User: The target is a phosphonate transporter from Pseudomonadota, possibly just one domain of it, and the binder is a nanobody. What is the site like?

Target sequence: MSDVERDALPFGIVGFPADTTVQVYNATEARLSGLDRASVMGVPFFEAVAQCMNNFMVAQRFEEEPEIDDIVPYVLTLRMRPTKVRLRLLASPETARRYVLIER

Starting nanobody: QVQLVESGGGLVQAGGSLRLSCAASGFTSSIDYMAWYRQAPGKEREWVAAIIIVGGVTKYADSVKGRFTISRDNAKNTVYLQMNSLKPEDTAVYYCYVDADSSYWGQGTQVTVSA

This is the structural model for those sequences.
């Protein structure tokens, strides 16, 4: 059963360290992306999961900027359908894990 | 063993305030985020607020923005929900939620707002 085991957040959360391998992938993002958490965990995020973000607007910022807290309007092309989103990019030099929050 | 213990619920008049607490203990994995949900009688459980541990980023449901504030005590693994300007519509059982290696739920605390 049950509703108590489901993540019902209205936004996606993806977390990864510097090598971008996925460590966090919440139930909301899995449902909306259509990808199982099991198939995504441990996989390089920008190279293999979300190639539409593997560019200077998103992925390169995590390589070049030690500290990020920024909202980026974006168009995802996951599932071959353009979707307008708001990405919130989070990185800090004090923590190993970075995050992308995805509001649809 | 993982434990989530909510406290701070009760009866309050409309316009009043309450502060809910959720003490999290027994976690061996790092916590990714903590949240509050609520469930009114006859309704589905709905999300209220969340705090992402990295960066302290907070998010709120539209129905509570400007009235509720989620915060965390870094030293104690405790999350709070400050609820101001309470309305009868806020009446519900409030549940603490922690996302770590799994999804963890508290047993809930009742908040009742009288007109």
């Amino acid at each position: 059963m049950s509703d108590v085991e489901r993540d019902a957040l209205p936004f996606g959360i993806v977390g990864f360290p510097a090598d971008t391998t996925v460590q966090v992938y919440n139930a909301t993002e899995a449902r909306l992306s259509g990808l199982d958490r099991a198939s995504v965990m441990g996989v390089p995020f920008f190279e293999a999961v979300a190639q539409c973000m593997n560019n200077f607007m998103v992925a390169q910022r995590f390589e070049e900027e030690p500290e990020i807290d920024d909202i980026v309007p974006y168009v995802l092309t996951l599932r071959m359908r353009p979707t307008k989103v708001r990405l919130r990019l989070l990185a800090s030099p004090e923590t190993a894990r970075r995050y992308v929050l995805i509001e649809r | 063993q993982v434990q989530l213990v909510e406290s701070g619920g009760g009866l309050v008049q409309a316009g009043g305030s309450l502060r809910l607490s959720c003490a999290a203990s027994g976690f061996t994995s790092s916590i990714d985020y903590m949240a509050w949900y609520r469930q009114a009688p006859g309704k589905e459980r709905e999300w209220v607020a969340a705090i992402i541990i990295v960066g302290g980023v907070t998010k709120y449901a539209d129905s509570v923005k400007g009235r509720f504030t989620i915060s965390r005590d870094n030293a104690k693994n405790t999350v709070y929900l400050q609820m101001n300007s309470l309305k009868p519509e806020d009446t519900a059982v409030y549940y603490c939620y922690v996302d770590a290696d799994s999804s963890y739920w508290g047993q809930g605390t009742q908040v009742t707002v009288s007109a």

Reply: The site combines strands, neighbouring loops and a little helix, with both hydrophobic and charged side chains. The structures and binding effects here may be plausible, but all are computed rather than measured. Numbering runs sequentially along each chain, without an antibody scheme. Each candidate is built on and compared with the parent, the best design so far.

User: The starting nanobody has no reliable pose, so its CDR1 residue Asp32 has no known contacts. Does D32R leave affinity intact?

Reply: No, predicted affinity drops. There is still no dependable pose, so no contacts explain why reversing the charge fares worse.

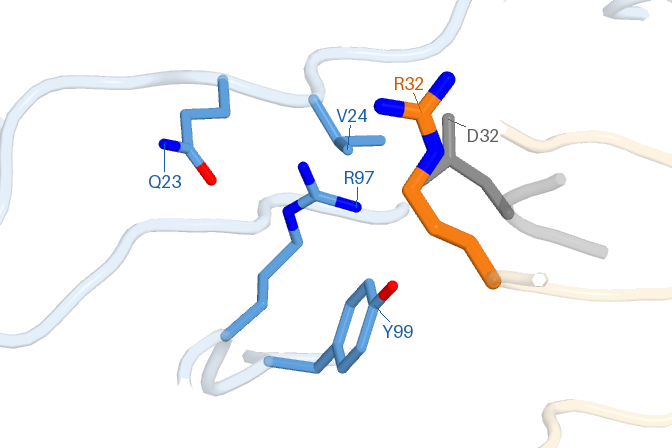
D32R beside target Gln23, Val24, Arg97 and Tyr99, with the old side chain gray, the new one orange and target residues blue. Each close-up shows one of several predicted models, with close polar atoms joined by dashes; the text follows the consensus of the predictions, so the two can differ.

User: Does D32N, at the same position, undermine what the parent offers?

Reply: No, it improves on it in the predictions and becomes the parent. A pose emerges in which binder Asn32 rests against target Val24 and hydrogen-bonds to target Arg97. A neutral amide may suit this partly hydrophobic spot better than either charge.

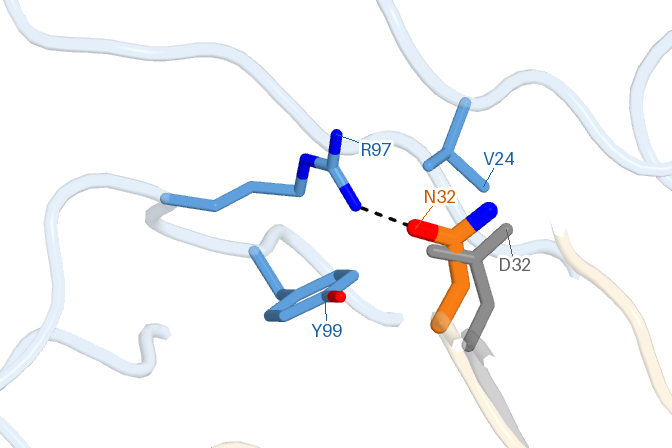
D32N with target Val24, Arg97 and Tyr99.

User: Binder Val57, in CDR2, lies against target Arg88 and Leu90. Does V57I make the association less stable?

Reply: Yes, the modelled association is less stable, and the pose becomes uncertain. Isoleucine adds only one carbon, so its shape may be awkward here, though no contacts confirm that.

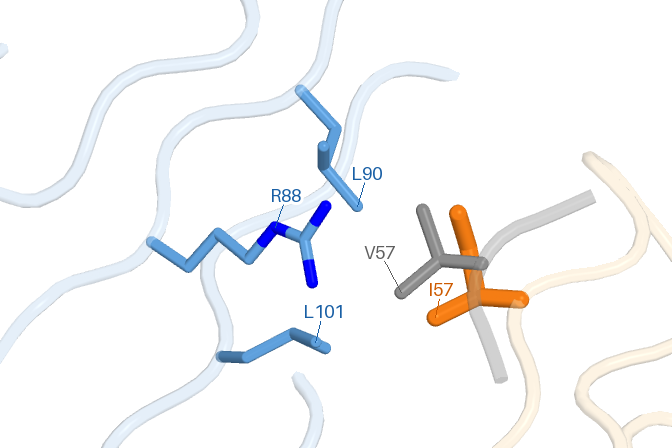
V57I with target Arg88, Leu90 and Leu101.

User: Binder Asn32 meets target Val24 and Arg97, while Ile52 in CDR2 packs against target Tyr99 and Leu101. Would N32Y/I52R be a step backward?

Reply: Yes, predicted binding worsens sharply, leaving no trustworthy pose. Arginine may bring charge into a hydrophobic patch, and tyrosine may crowd its neighbours, but the two effects cannot be separated.

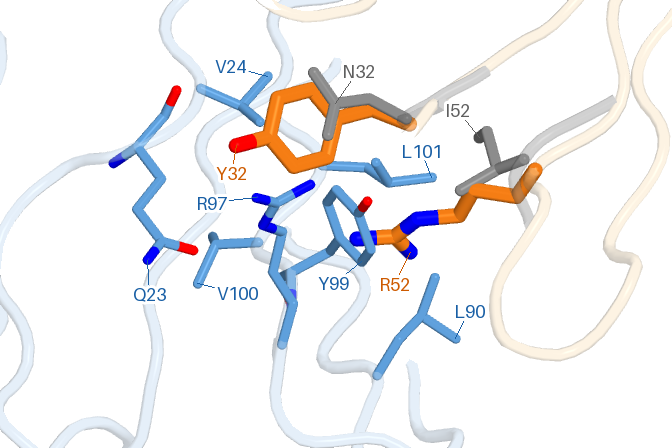
N32Y/I52R laid onto the parent's pose, near target Val24, Arg97, Tyr99 and Leu101.

User: In CDR3, binder Asp99 sits near the like charge of target Asp7, and Ser103 has no lasting contact. Does D99A/S103N preserve affinity?

Reply: No, computed affinity falls steeply and the pose is unresolved. Removing a repulsion sounds helpful, but the aspartate may also attract nearby target Arg37. The edit to Ser103 could equally be responsible.

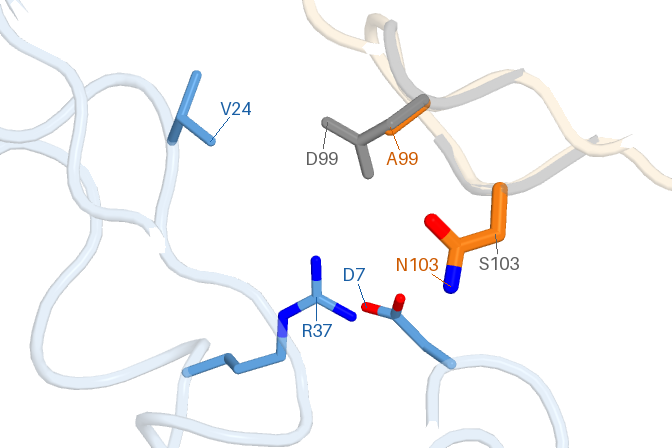
D99A/S103N laid onto the parent's pose, near target Asp7, Val24 and Arg37.

User: Binder Ser30, in CDR1, grazes target Arg97, and Ile52 lies on target Tyr99 and Leu101. Does S30T/I52V undermine the parent's binding?

Reply: Yes, it is predicted to, and no clear pose remains. Valine may be too short to fill the hydrophobic patch, although threonine's part is unknown.

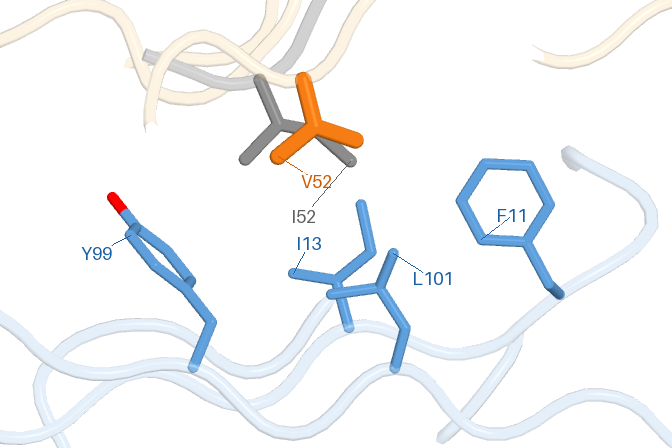
The I52V edit with target Phe11, Ile13, Tyr99 and Leu101.

User: The parent still has Val57 against target Arg88 and Leu90. Does V57Y destabilize the association?

Reply: No, the predicted association becomes more stable, making this the new parent. Binder Tyr57 packs against target Leu90 and Tyr99. Elsewhere, binder Ile52 gains contact with target Ile13, while binder Val54 loses target Leu90. A broad, flat ring probably covers this surface better than a small branched side chain.

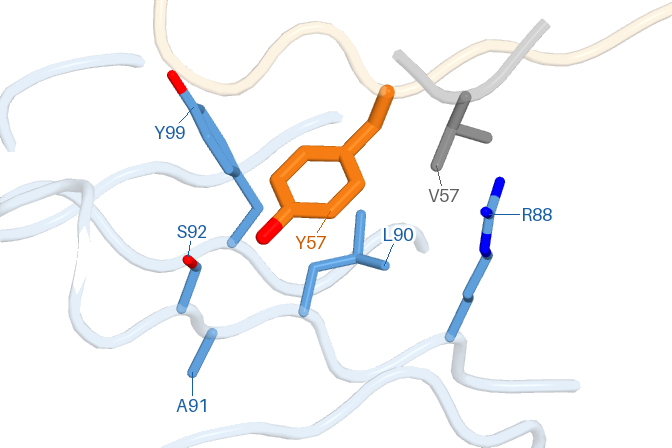
V57Y with target Arg88, Leu90, Ala91, Ser92 and Tyr99.

User: Next door, binder Thr58 forms a backbone hydrogen bond to target Arg88. Would T58Y set the binder back?

Reply: Yes, modelled binding is much worse, with no settled pose. A backbone bond could in principle survive the swap, so the contacts don't explain this. Threonine favors strand geometry and may help hold the backbone in place.

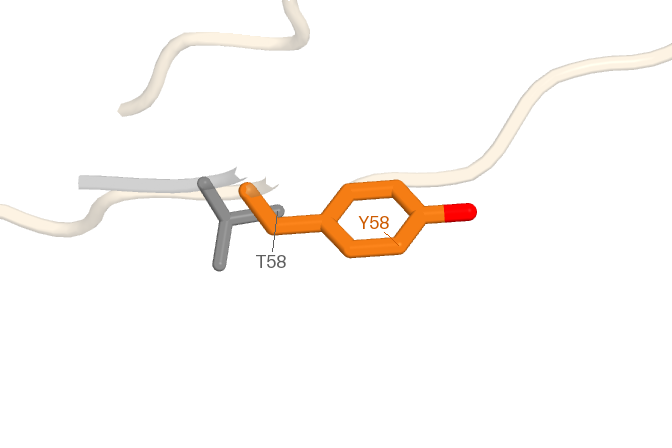
T58Y, with no target residue close enough to be drawn.

User: Binder Asn32 now touches target Val24, and Ile52 touches target Ile13, Tyr99 and Leu101. Is affinity intact after N32M/I52W?

Reply: No, predicted affinity drops heavily, and the binder cannot be placed reliably. Tryptophan may overfill its space, or methionine may be a poor substitute for the small amide. Neither is tested alone.

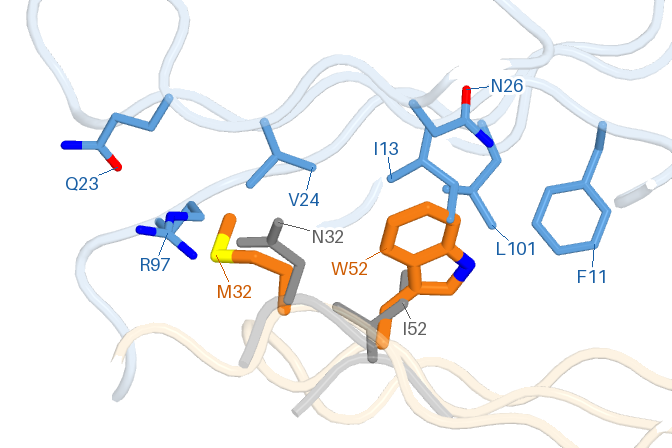
N32M/I52W laid onto the parent's pose, near target Phe11, Ile13, Val24 and Leu101.

User: Binder Tyr97, in CDR3, leans on target Asp7. Does Y97D undercut what the parent does well?

Reply: Yes, severely, according to the predictions, and the pose is left in doubt. The edit removes a ring and puts a negative charge near the target's aspartate, so lost packing and repulsion are both likely causes.

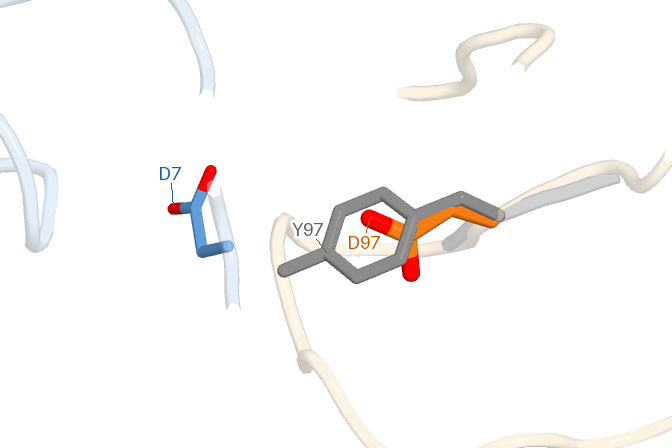
Y97D laid onto the parent's pose, beside target Asp7.

User: In CDR2, binder Val54 makes a backbone hydrogen bond to target Tyr99, and Gly55 brushes target Thr95. Does V54M/G55S make the complex less stable?

Reply: Yes, it is computed to be less stable. Binder Met54 packs against target Arg97, Ser55 meets target Tyr99, and Tyr57 gains a hydrogen bond to target Arg88. These contacts may not make up for disturbing the loop's backbone.

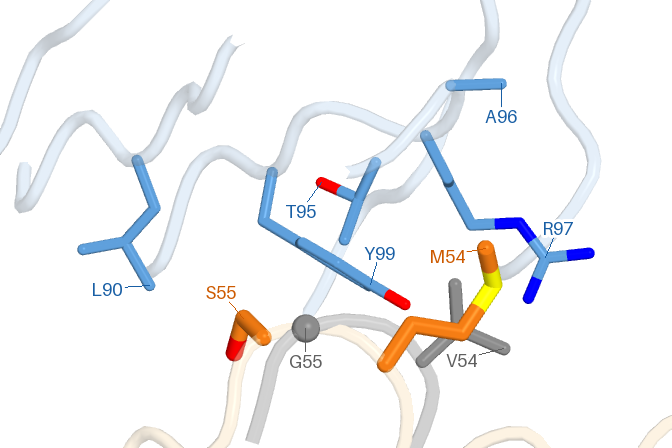
V54M/G55S with target Leu90, Thr95, Arg97 and Tyr99.

User: Would G55S alone, replacing the glycine that skims target Thr95, be a step backward?

Reply: Yes, a large one in predicted binding. Binder Ser55 finds no steady partner, and Ile52 loses target Ile13, although Tyr57 again bonds to target Arg88. The turn may need backbone angles that glycine adopts most easily. Since the paired edit costs less, Met54 seems to soften the damage.

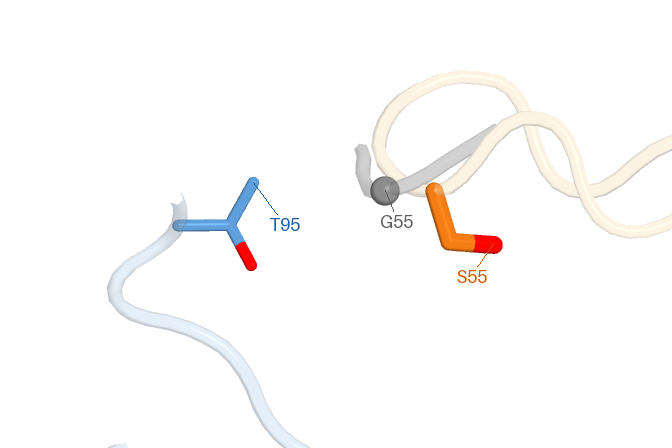
G55S with target Thr95.

User: Binder Tyr57 covers target Leu90 and Tyr99. Does Y57L leave affinity intact?

Reply: No, affinity is expected to fall sharply, and no convincing pose survives. Leucine, like isoleucine earlier, suggests that hydrophobic bulk is not enough here and that the ring's flat shape matters.

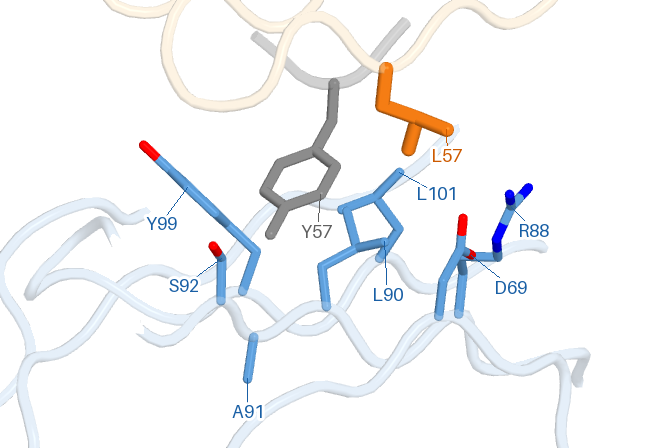
Y57L with target Arg88, Leu90, Tyr99 and Leu101.

User: Binder Tyr33, in CDR1, hydrogen-bonds to target Asp7 and packs against target Leu9 and Ile13. Binder Ile52 contacts target Ile13, Tyr99 and Leu101. Does Y33F/I52L undermine these strengths?

Reply: No, it builds on them with a large predicted gain and becomes the parent. Binder Phe33 gives up the hydrogen bond, keeps target Leu9 and Ile13, and adds target Asn26. Binder Leu52 retains target Ile13 and Tyr99 but not Leu101. Shedding a hydroxyl and moving a branch may let the surfaces fit more snugly, though neither edit can take sole credit.

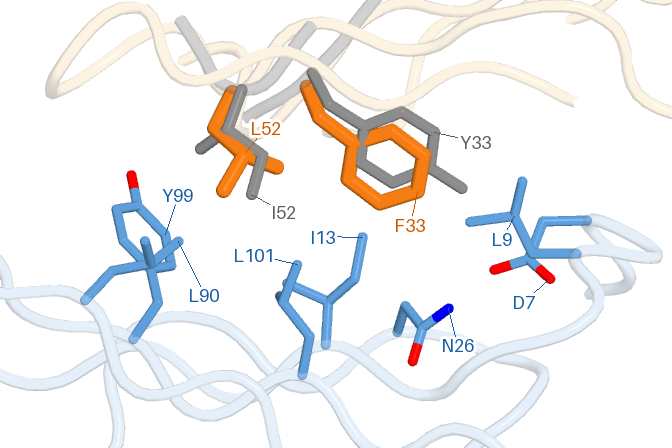
Y33F/I52L with target Asp7, Leu9, Ile13, Asn26, Tyr99 and Leu101.

User: With binder Phe33 against target Leu9, Ile13 and Asn26, does F33H loosen the association?

Reply: Yes, the modelled association is far less stable. Binder His33 keeps target Leu9 and Ile13 but loses Asn26, and binder Tyr37, in the framework, stops packing against target Asp7. The smaller, more polar ring probably matches these hydrophobic neighbours poorly.

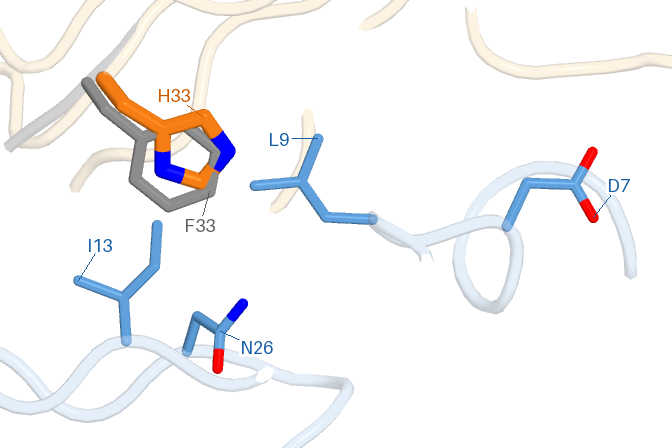
F33H with target Asp7, Leu9, Ile13 and Asn26.

User: Binder Leu52 contacts target Ile13 and Tyr99, and Tyr57 contacts target Leu90 and Tyr99. Would L52I/Y57V, which restores both starting residues, be a step backward?

Reply: Yes, predicted binding worsens greatly and the pose turns unreliable. Phe33 evidently cannot hold the interface without this CDR2 pair. Losing the ring at 57 probably contributes, given the earlier single edits, but the share of position 52 is unclear.

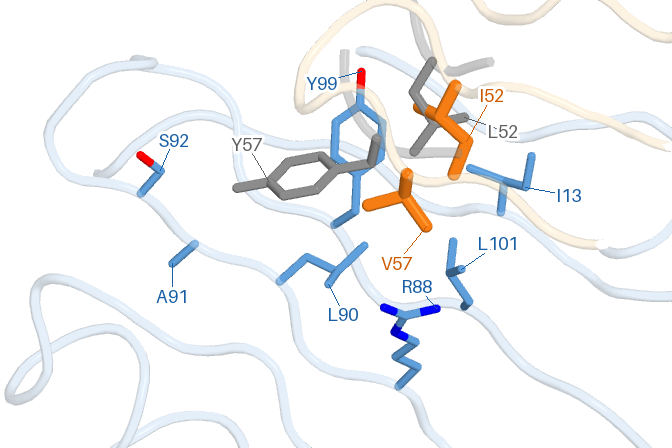
L52I/Y57V with target Ile13, Leu90, Tyr99 and Leu101.

User: Binder Tyr57 rests on target Leu90 and Tyr99, while Asp101 in CDR3 only just reaches target Arg37. Does Y57F/D101H keep affinity intact?

Reply: Yes, predicted affinity is about the same, so the parent stays. Binder Phe57 keeps both partners and adds target Ala91, His101 still only grazes target Arg37, and Phe33 gains target Asp7. The hydroxyl at 57 looks dispensable, unless the two edits offset each other.

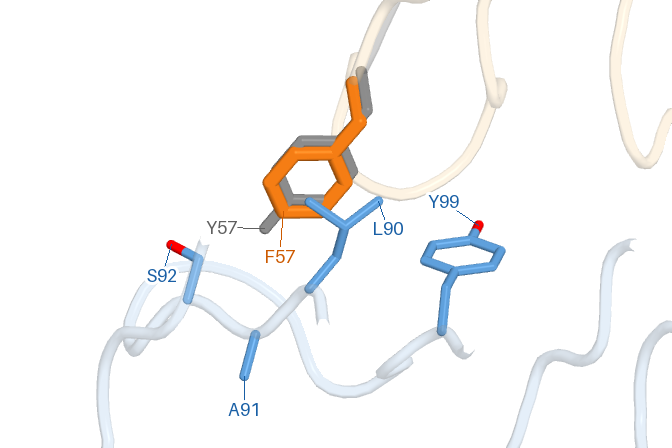
The Y57F edit with target Leu90, Ala91, Ser92 and Tyr99.

User: Which design comes out best overall?

Reply: The one carrying D32N/Y33F/I52L/V57Y. It is predicted to bind far better than the start, with a confidently modelled interface.

Final nanobody: QVQLVESGGGLVQAGGSLRLSCAASGFTSSINFMAWYRQAPGKEREWVAAILIVGGYTKYADSVKGRFTISRDNAKNTVYLQMNSLKPEDTAVYYCYVDADSSYWGQGTQVTVSA

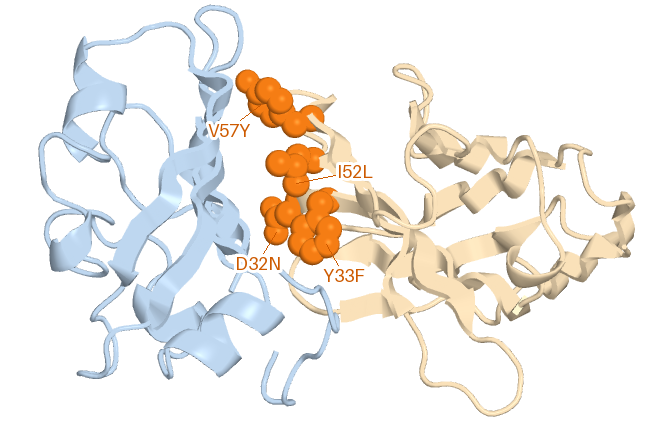
The final complex, with the target pale blue, the binder pale orange and side chains that differ from the start as orange spheres.

User: What does this target want from a binder?

Reply: The predictions favor closely fitted hydrophobic side chains: phenylalanine at binder position 33 against target Leu9, Ile13 and Asn26, paired with leucine at 52 against target Ile13 and Tyr99, and an aromatic ring at 57 over target Leu90 and Tyr99. Beside target Val24, they favor a neutral asparagine at 32.

They also favor keeping CDR2's Gly55, along with Val54 and Thr58, which make backbone hydrogen bonds to target Tyr99 and Arg88. Binder Tyr37 and Tyr97 pack against target Asp7, and Ser103 bonds to the backbone of target Arg6. Binder Trp47, never varied, covers target Leu9, Pro10 and Phe11. Salt bridges join binder Lys59 to target Glu103 and binder Asp99 to target Arg37, despite that aspartate's closeness to target Asp7.

They argue against charge at binder position 32, histidine at 33, serine at 55, aliphatic side chains at 57, tyrosine at 58 and aspartate at 97. Arginine, tryptophan and valine at 52 also look unfavorable, though each appears only alongside another edit.